User: What is the target, and where does the binder sit on it?

Advisor: The target is 1-(5-phosphoribosyl)-5-((5-phosphoribosylamino)methylideneamino)imidazole-4-carboxamide isomerase from Gammaproteobacteria, possibly just one domain of it. The modelled site spans several strands, their adjoining loops and parts of nearby helices. Every structure and effect described here is computed rather than measured.

User: The target sequence is: MTPTTVKFHKGAGSLELAYSDESRFTLSGEFLRVHSPSAEVRGHGPGEEVLQHGKNNVKISSLEAAGHYALLIHFDDGHNTGIYSWSYLKELCDQQEEYWEKYLSMLNDAGLSRDPEEQALKFFNP

The starting nanobody, numbered sequentially along its chain, is: QVQLQESGGGLVQAGGSLRLSCAASGSLGSKFLMGWYRQAPGKQREFVAISDADEGLIAGSVKGRFTISRDNAKNTVYLQMNSLEPEDTAVYYCNVIDGAKSYWGQGTQVTVSA

A model of the two together, with the target as the first chain:
Amino acid sequence: MTPTTVKFHKGAGSLELAYSDESRFTLSGEFLRVHSPSAEVRGHGPGEEVLQHGKNNVKISSLEAAGHYALLIHFDDGHNTGIYSWSYLKELCDQQEEYWEKYLSMLNDAGLSRDPEEQALKFFNP
Amino acid sequence: QVQLQESGGGLVQAGGSLRLSCAASGSLGSKFLMGWYRQAPGKQREFVAISDADEGLIAGSVKGRFTISRDNAKNTVYLQMNSLEPEDTAVYYCNVIDGAKSYWGQGTQVTVSA
């Protein structure tokens, strides 16, 4: 479902979406960053998702159209590999509260933090 | 449901060119994107290029050297890679985005020797 309004809030680093049914949503930079559809977040091979952490200060820095059905979202932490389809953005809008609570629960269970100054468990132990 | 077949990778000297292709088959909607990501050893997979039926987007790091095109009748996406550099060495993955669903190919190795 394609939004009727797409507004980038530069100060907050967030994305506002409105739809034809008059619904309106604001997605934070952190929320978008930790749910990025990129391989960094979703993994590869047998589809293993990588739990993001330390992202509480991440903001959107810019947007680029990816054809007619998606956005490339650039984040101020340098992440720019996520292509967000309008359908995926609608899913994120509709599920925002549920996905956010699930994310926080996953962080707690893994002993990880939203705070980038926390020591993180790494996939590899270099 | 959706199957991706990649080809065109290989070994090439710096300054050379390669053309990757990826054909998609199976149950696709009418509004989907096809494109390419790459992953170098020890690095995260990164965006290279993506296109819907009409328009594409190229990553800034390869703009001017790489181009993306599609044969819409065959559901096939191409990546023309010119002026290749050793830093372009990676596994290149075909990606299809159809609504909220994302599909990945098995990857094709591109190796650029100095």

Should leucine 57 to histidine go into the affinity-maturation round?

Advisor: No, it is predicted to undermine binding severely. Leu57, in the binder's CDR2, rests against the target's Glu64, Ala66 and Leu72. With histidine there is no reliable pose, which suggests that a polar ring suits this largely nonpolar patch poorly.

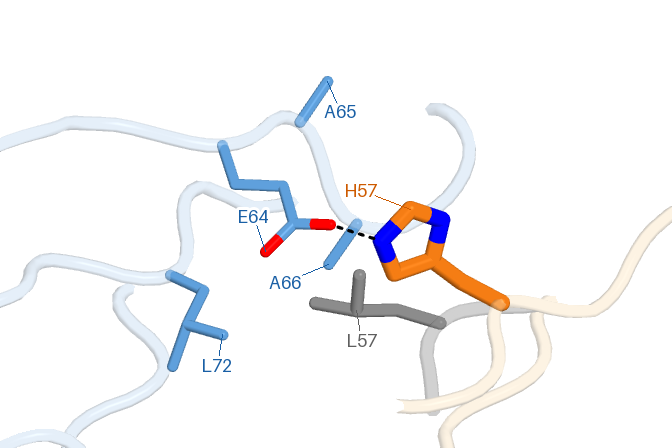
Leucine 57 to histidine near target Glu64, Ala66 and Leu72, with the old side chain gray, the new one orange and target residues blue. Only one of the repeated predictions is pictured each time, with dashes for its possible hydrogen bonds; the discussion ignores those that don't recur across predictions.

User: How would aspartate 52 to glycine change engagement with the target?

Advisor: It greatly weakens predicted engagement. Asp52 in CDR2 lies against the target's Gly67, His68 and Tyr69, hydrogen bonding to both the backbone and side chain of His68. Glycine has no side chain to make those bonds, plausibly why this candidate finds no dependable pose.

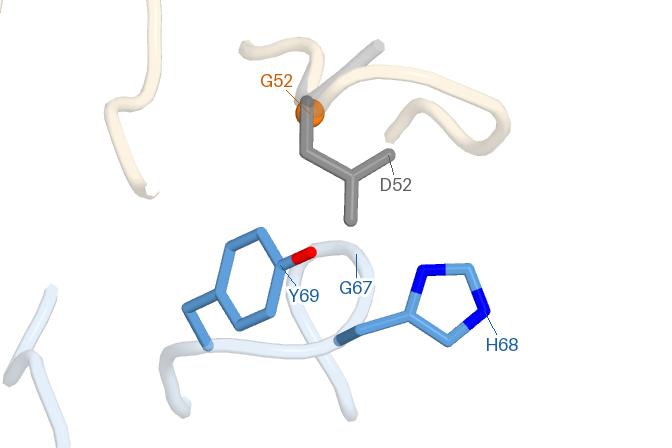
Aspartate 52 to glycine, laid onto the parent's pose beside target Gly67, His68 and Tyr69.

User: Can I order lysine 31 to isoleucine, phenylalanine 32 to tyrosine and glycine 99 to histidine together without losing binding?

Advisor: No, predicted binding drops sharply. In CDR1, Lys31 contacts target Tyr69 and Phe32 grazes it, while the backbone of Gly99 in CDR3 hydrogen bonds to target Ser85. The candidate has no trustworthy pose, and no single substitution can be blamed.

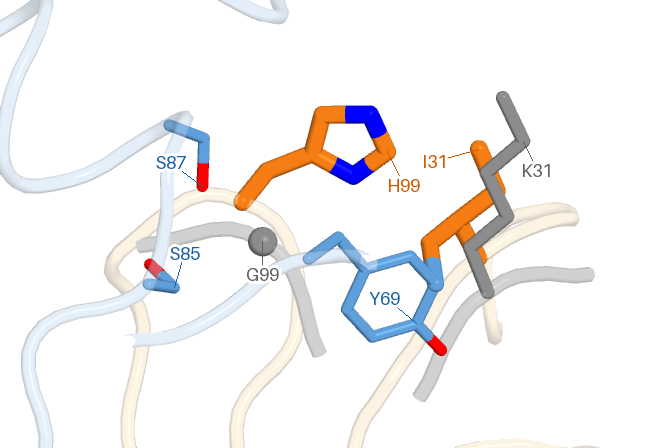
Glycine 99 to histidine and lysine 31 to isoleucine, with target Tyr69, Ser85 and Ser87.

User: I'm planning to introduce alanine 100 to arginine. What happens to binding?

Advisor: Predicted binding decreases. Ala100 in CDR3 only brushes the target's Arg42, Ser85, Ser87, Tyr88 and Glu91. Arginine adds a salt bridge to Glu91 and a backbone hydrogen bond to Arg42, but the binder's framework Gln44 stops packing against target Glu40. Fitting the long side chain may cost more than its new bonds return.

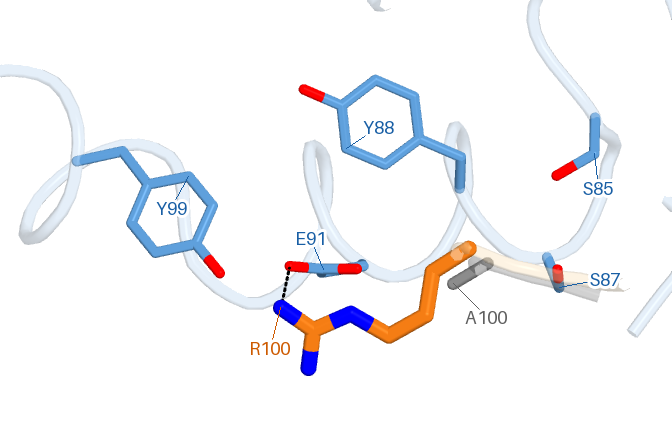
Alanine 100 to arginine near target Ser85, Ser87, Tyr88 and Glu91.

User: Is aspartate 54 to tyrosine likely to hurt the interaction?

Advisor: No, the predicted interaction stays about the same. Either residue at this CDR2 position leans on target His68, so that contact apparently does not depend on charge. The binder's Ala100 also gains packing against target Tyr88, without evident benefit. The parent sequence is still the starting one.

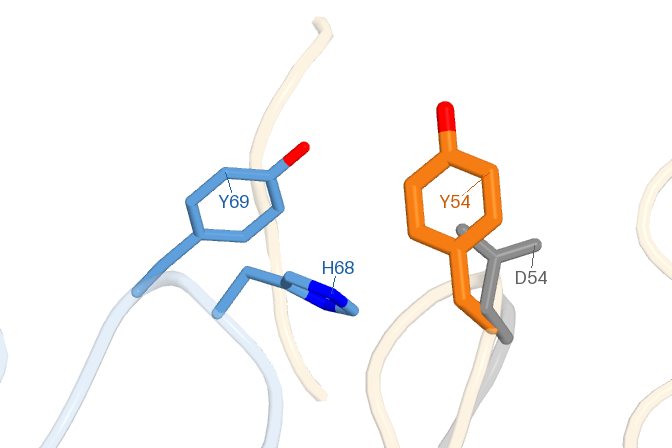
Aspartate 54 to tyrosine beside target His68 and Tyr69.

User: Should aspartate 52 to histidine go into the maturation round?

Advisor: No, expect a large loss of binding. Histidine can form hydrogen bonds, but it is bulkier than aspartate and lacks its negative charge. It probably cannot reproduce the two bonds to target His68, and no convincing pose emerges.

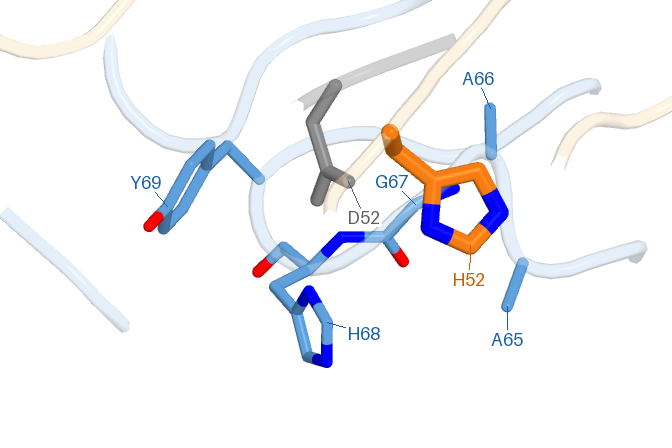
Aspartate 52 to histidine, laid onto the parent's pose near target Gly67, His68 and Tyr69.

User: How would glutamate 55 to histidine change engagement?

Advisor: It weakens modelled engagement. Glu55 in CDR2 sits against target His68, and histidine keeps that contact while adding a hydrogen bond. An acidic neighbor may suit His68 better, particularly if its ring carries some positive charge.

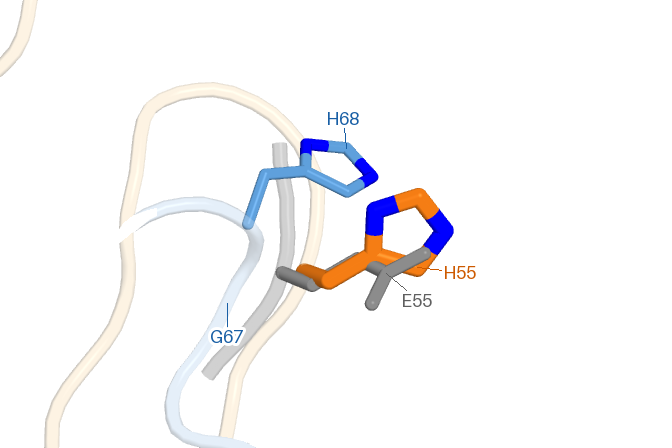
Glutamate 55 to histidine beside target Gly67 and His68.

User: Can I order alanine 53 to glutamate without losing binding?

Advisor: Yes, binding is predicted to improve. Ala53 in CDR2 makes no lasting contact, whereas glutamate reaches target Tyr69, packing against it and forming a hydrogen bond. A carboxylate is a good partner for a tyrosine hydroxyl, which likely explains the gain. Elsewhere, binder Ala100 settles against target Tyr88 and binder Leu33 loses contact with target Ala70. This candidate becomes the parent sequence.

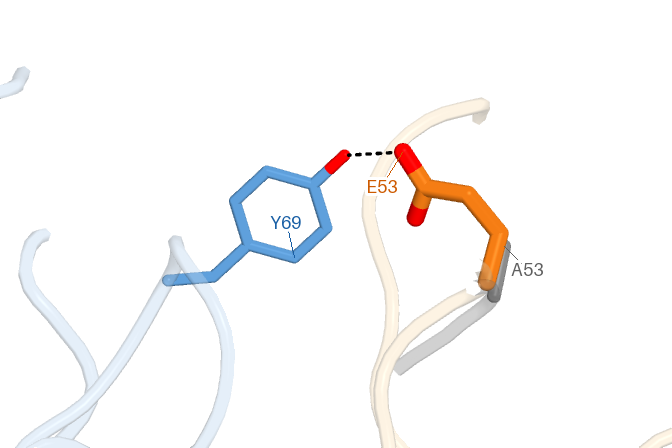
Alanine 53 to glutamate beside target Tyr69.

User: I'm planning to add glutamate 55 to aspartate. What happens?

Advisor: Predicted binding increases, and the substitution joins the parent sequence. Both residues rest against target His68, so the contacts do not explain the gain. Perhaps the shorter side chain holds the same charge in place with less flexibility to give up.

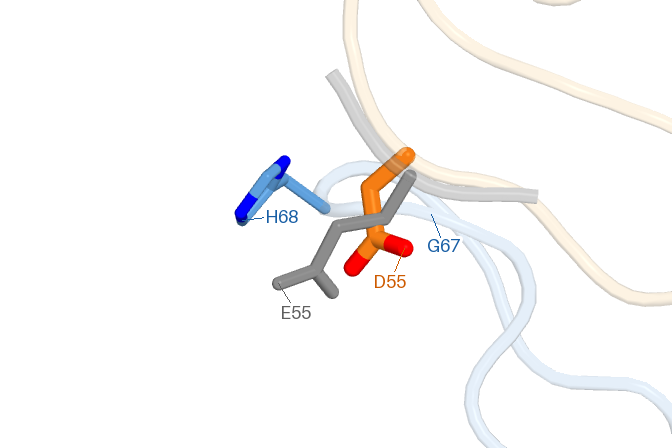
Glutamate 55 to aspartate beside target Gly67 and His68.

User: Is lysine 31 to threonine likely to hurt?

Advisor: Yes, it is predicted to hurt binding. Threonine still touches target Tyr69, as lysine does, so no lost contact accounts for it. A short, branched side chain may simply cover the aromatic ring less well than a long, flexible one.

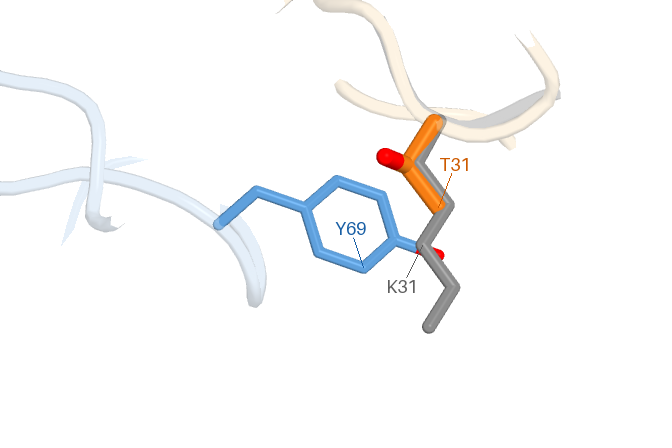
Lysine 31 to threonine beside target Tyr69.

User: Should glutamate 53 to aspartate go into the round?

Advisor: It is optional, as predicted binding is about unchanged. Aspartate keeps the hydrogen bond to target Tyr69 but not the packing, suggesting that the bond matters more. Binder Leu33 gains contact with target Ala66, while binder Gln44, Arg45 and Asp52 lose packing against target Glu40, Ala39 and His68, respectively. The parent sequence keeps glutamate.

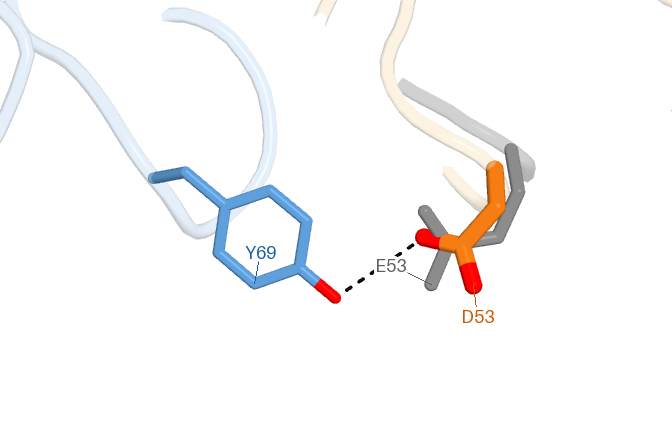
Glutamate 53 to aspartate beside target Tyr69.

User: How would glutamate 53 to phenylalanine change engagement?

Advisor: It weakens predicted engagement by a wide margin. Two aromatic rings might stack, but phenylalanine hardly reaches target Tyr69 and cannot replace glutamate's hydrogen bond. Binder Gln44 also loses its packing against target Glu40. The position seems to reward a polar bond rather than hydrophobic bulk.

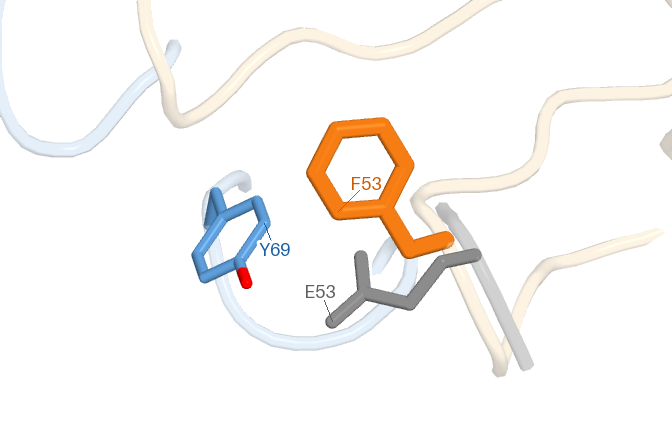
Glutamate 53 to phenylalanine beside target Tyr69.

User: Can I order aspartate 52 to phenylalanine without losing binding?

Advisor: No, expected binding falls steeply, with no reliable pose. Phenylalanine cannot make aspartate's hydrogen bonds to target His68. Since glycine and histidine also fare badly, the target's loop appears to need a compact carboxylate here.

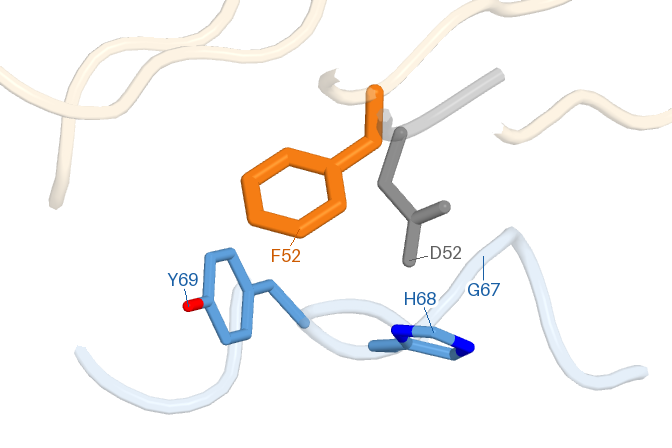
Aspartate 52 to phenylalanine near target Gly67, His68 and Tyr69.

User: I'm planning to combine lysine 31 to methionine, phenylalanine 32 to tyrosine and lysine 101 to threonine. What happens?

Advisor: Predicted binding increases, and all three enter the parent sequence. Met31 lies against target Tyr69 as lysine does, Tyr32 still only skims it, and position 101 in CDR3 has no persistent contact either way. The contacts leave the gain unexplained. Methionine's flexible, nonpolar chain could suit the ring, or shedding two positive charges could help, but no one substitution can take the credit.

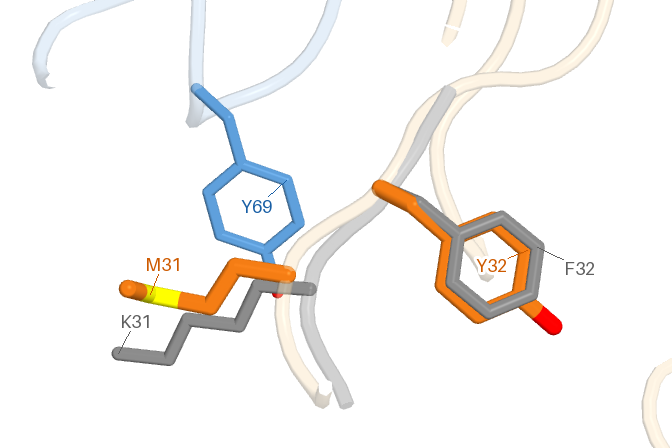
Lysine 31 to methionine and phenylalanine 32 to tyrosine beside target Tyr69.

User: Is glutamate 53 to serine likely to hurt?

Advisor: Yes, predicted binding suffers. Glutamate's hydrogen bond and packing with target Tyr69 both disappear. Serine is polar but probably too short, making no steady contact, just like the original alanine.

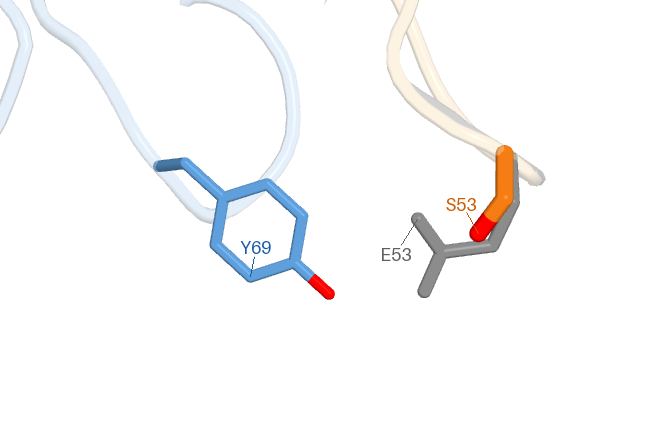
Glutamate 53 to serine beside target Tyr69.

User: Should tyrosine 32 to phenylalanine, aspartate 54 to asparagine and glycine 99 to tyrosine go into the round together?

Advisor: No, the set is predicted to undermine binding badly. Position 32 still grazes target Tyr69, and position 54 loses its faint touch on target His68. Tyr99 keeps the backbone bond to target Ser85 and adds packing against Ser87, while binder Leu33 gains contact with target Ala66. Replacing glycine might strain CDR3, but the contacts show no clear cause and the three effects cannot be separated.

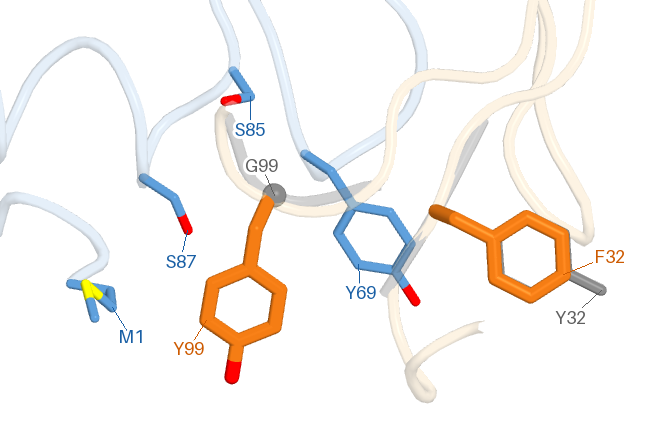
Glycine 99 to tyrosine and tyrosine 32 to phenylalanine, with target Tyr69, Ser85 and Ser87.

User: How would isoleucine 97 to methionine change engagement?

Advisor: It greatly weakens computed engagement. Both residues at this CDR3 position contact target Ile83, but with methionine the binder's framework Tyr37 stops packing against target Thr81. Isoleucine's branched shape may fit this hydrophobic patch in a way that a longer, floppier chain cannot.

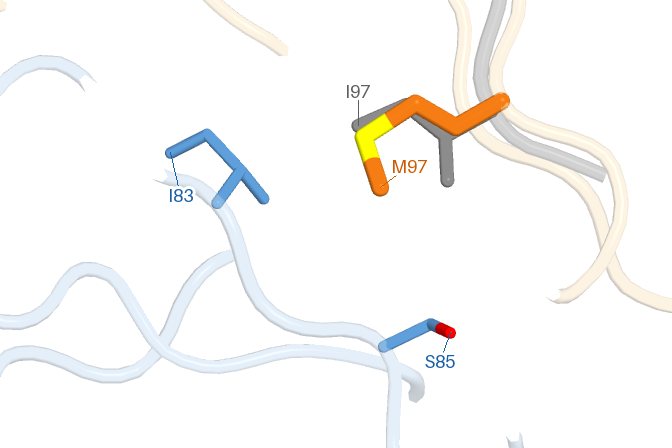
Isoleucine 97 to methionine near target Ile83 and Ser85.

User: Which design comes out best overall?

Advisor: The current parent sequence, carrying Met31, Tyr32, Glu53, Asp55 and Thr101, has a confidently modelled interface and is predicted to bind far better than the starting nanobody. Its sequence is: QVQLQESGGGLVQAGGSLRLSCAASGSLGSMYLMGWYRQAPGKQREFVAISDEDDGLIAGSVKGRFTISRDNAKNTVYLQMNSLEPEDTAVYYCNVIDGATSYWGQGTQVTVSA

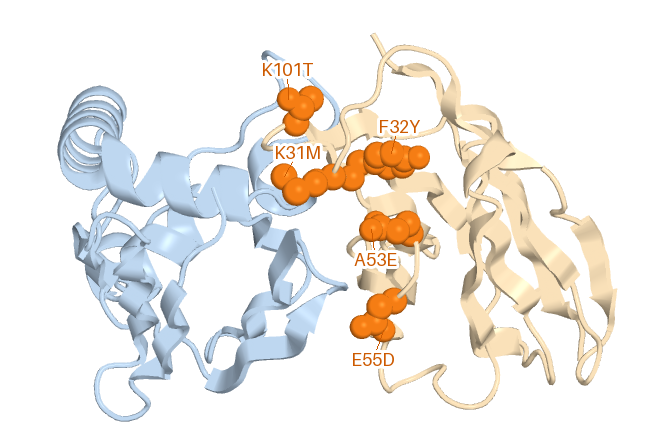
The final complex, with the target pale blue, the binder pale orange and side chains that differ from the start as orange spheres.

User: What does this target want from a binder?

Advisor: The predictions favor acidic CDR2 side chains around the target's His68 and Tyr69. That means aspartate at binder position 52 for its two hydrogen bonds, glutamate or aspartate at 53 to reach Tyr69, and aspartate at 55 beside His68. Position 54 tolerates tyrosine.

They also favor well-fitted hydrophobic residues over the target's strands, with binder Leu57 on Ala66 and Leu72, and binder Ile97 on Ile83. A long side chain seems preferable at binder position 31, though methionine's support comes only from a combination. The binder's Phe47 and Ile50 also cover target Ile83, and its Tyr37 and Arg45 hydrogen bond to target Thr81 and His44, but none of those four is varied here.

The predictions argue against replacing binder Asp52, and against threonine at 31, serine or phenylalanine at 53, histidine at 55 or 57, methionine at 97 and arginine at 100. Large residues at 99 are suspect, although they appear only alongside other substitutions. An extra hydrogen bond or salt bridge is not enough on its own to improve predicted binding.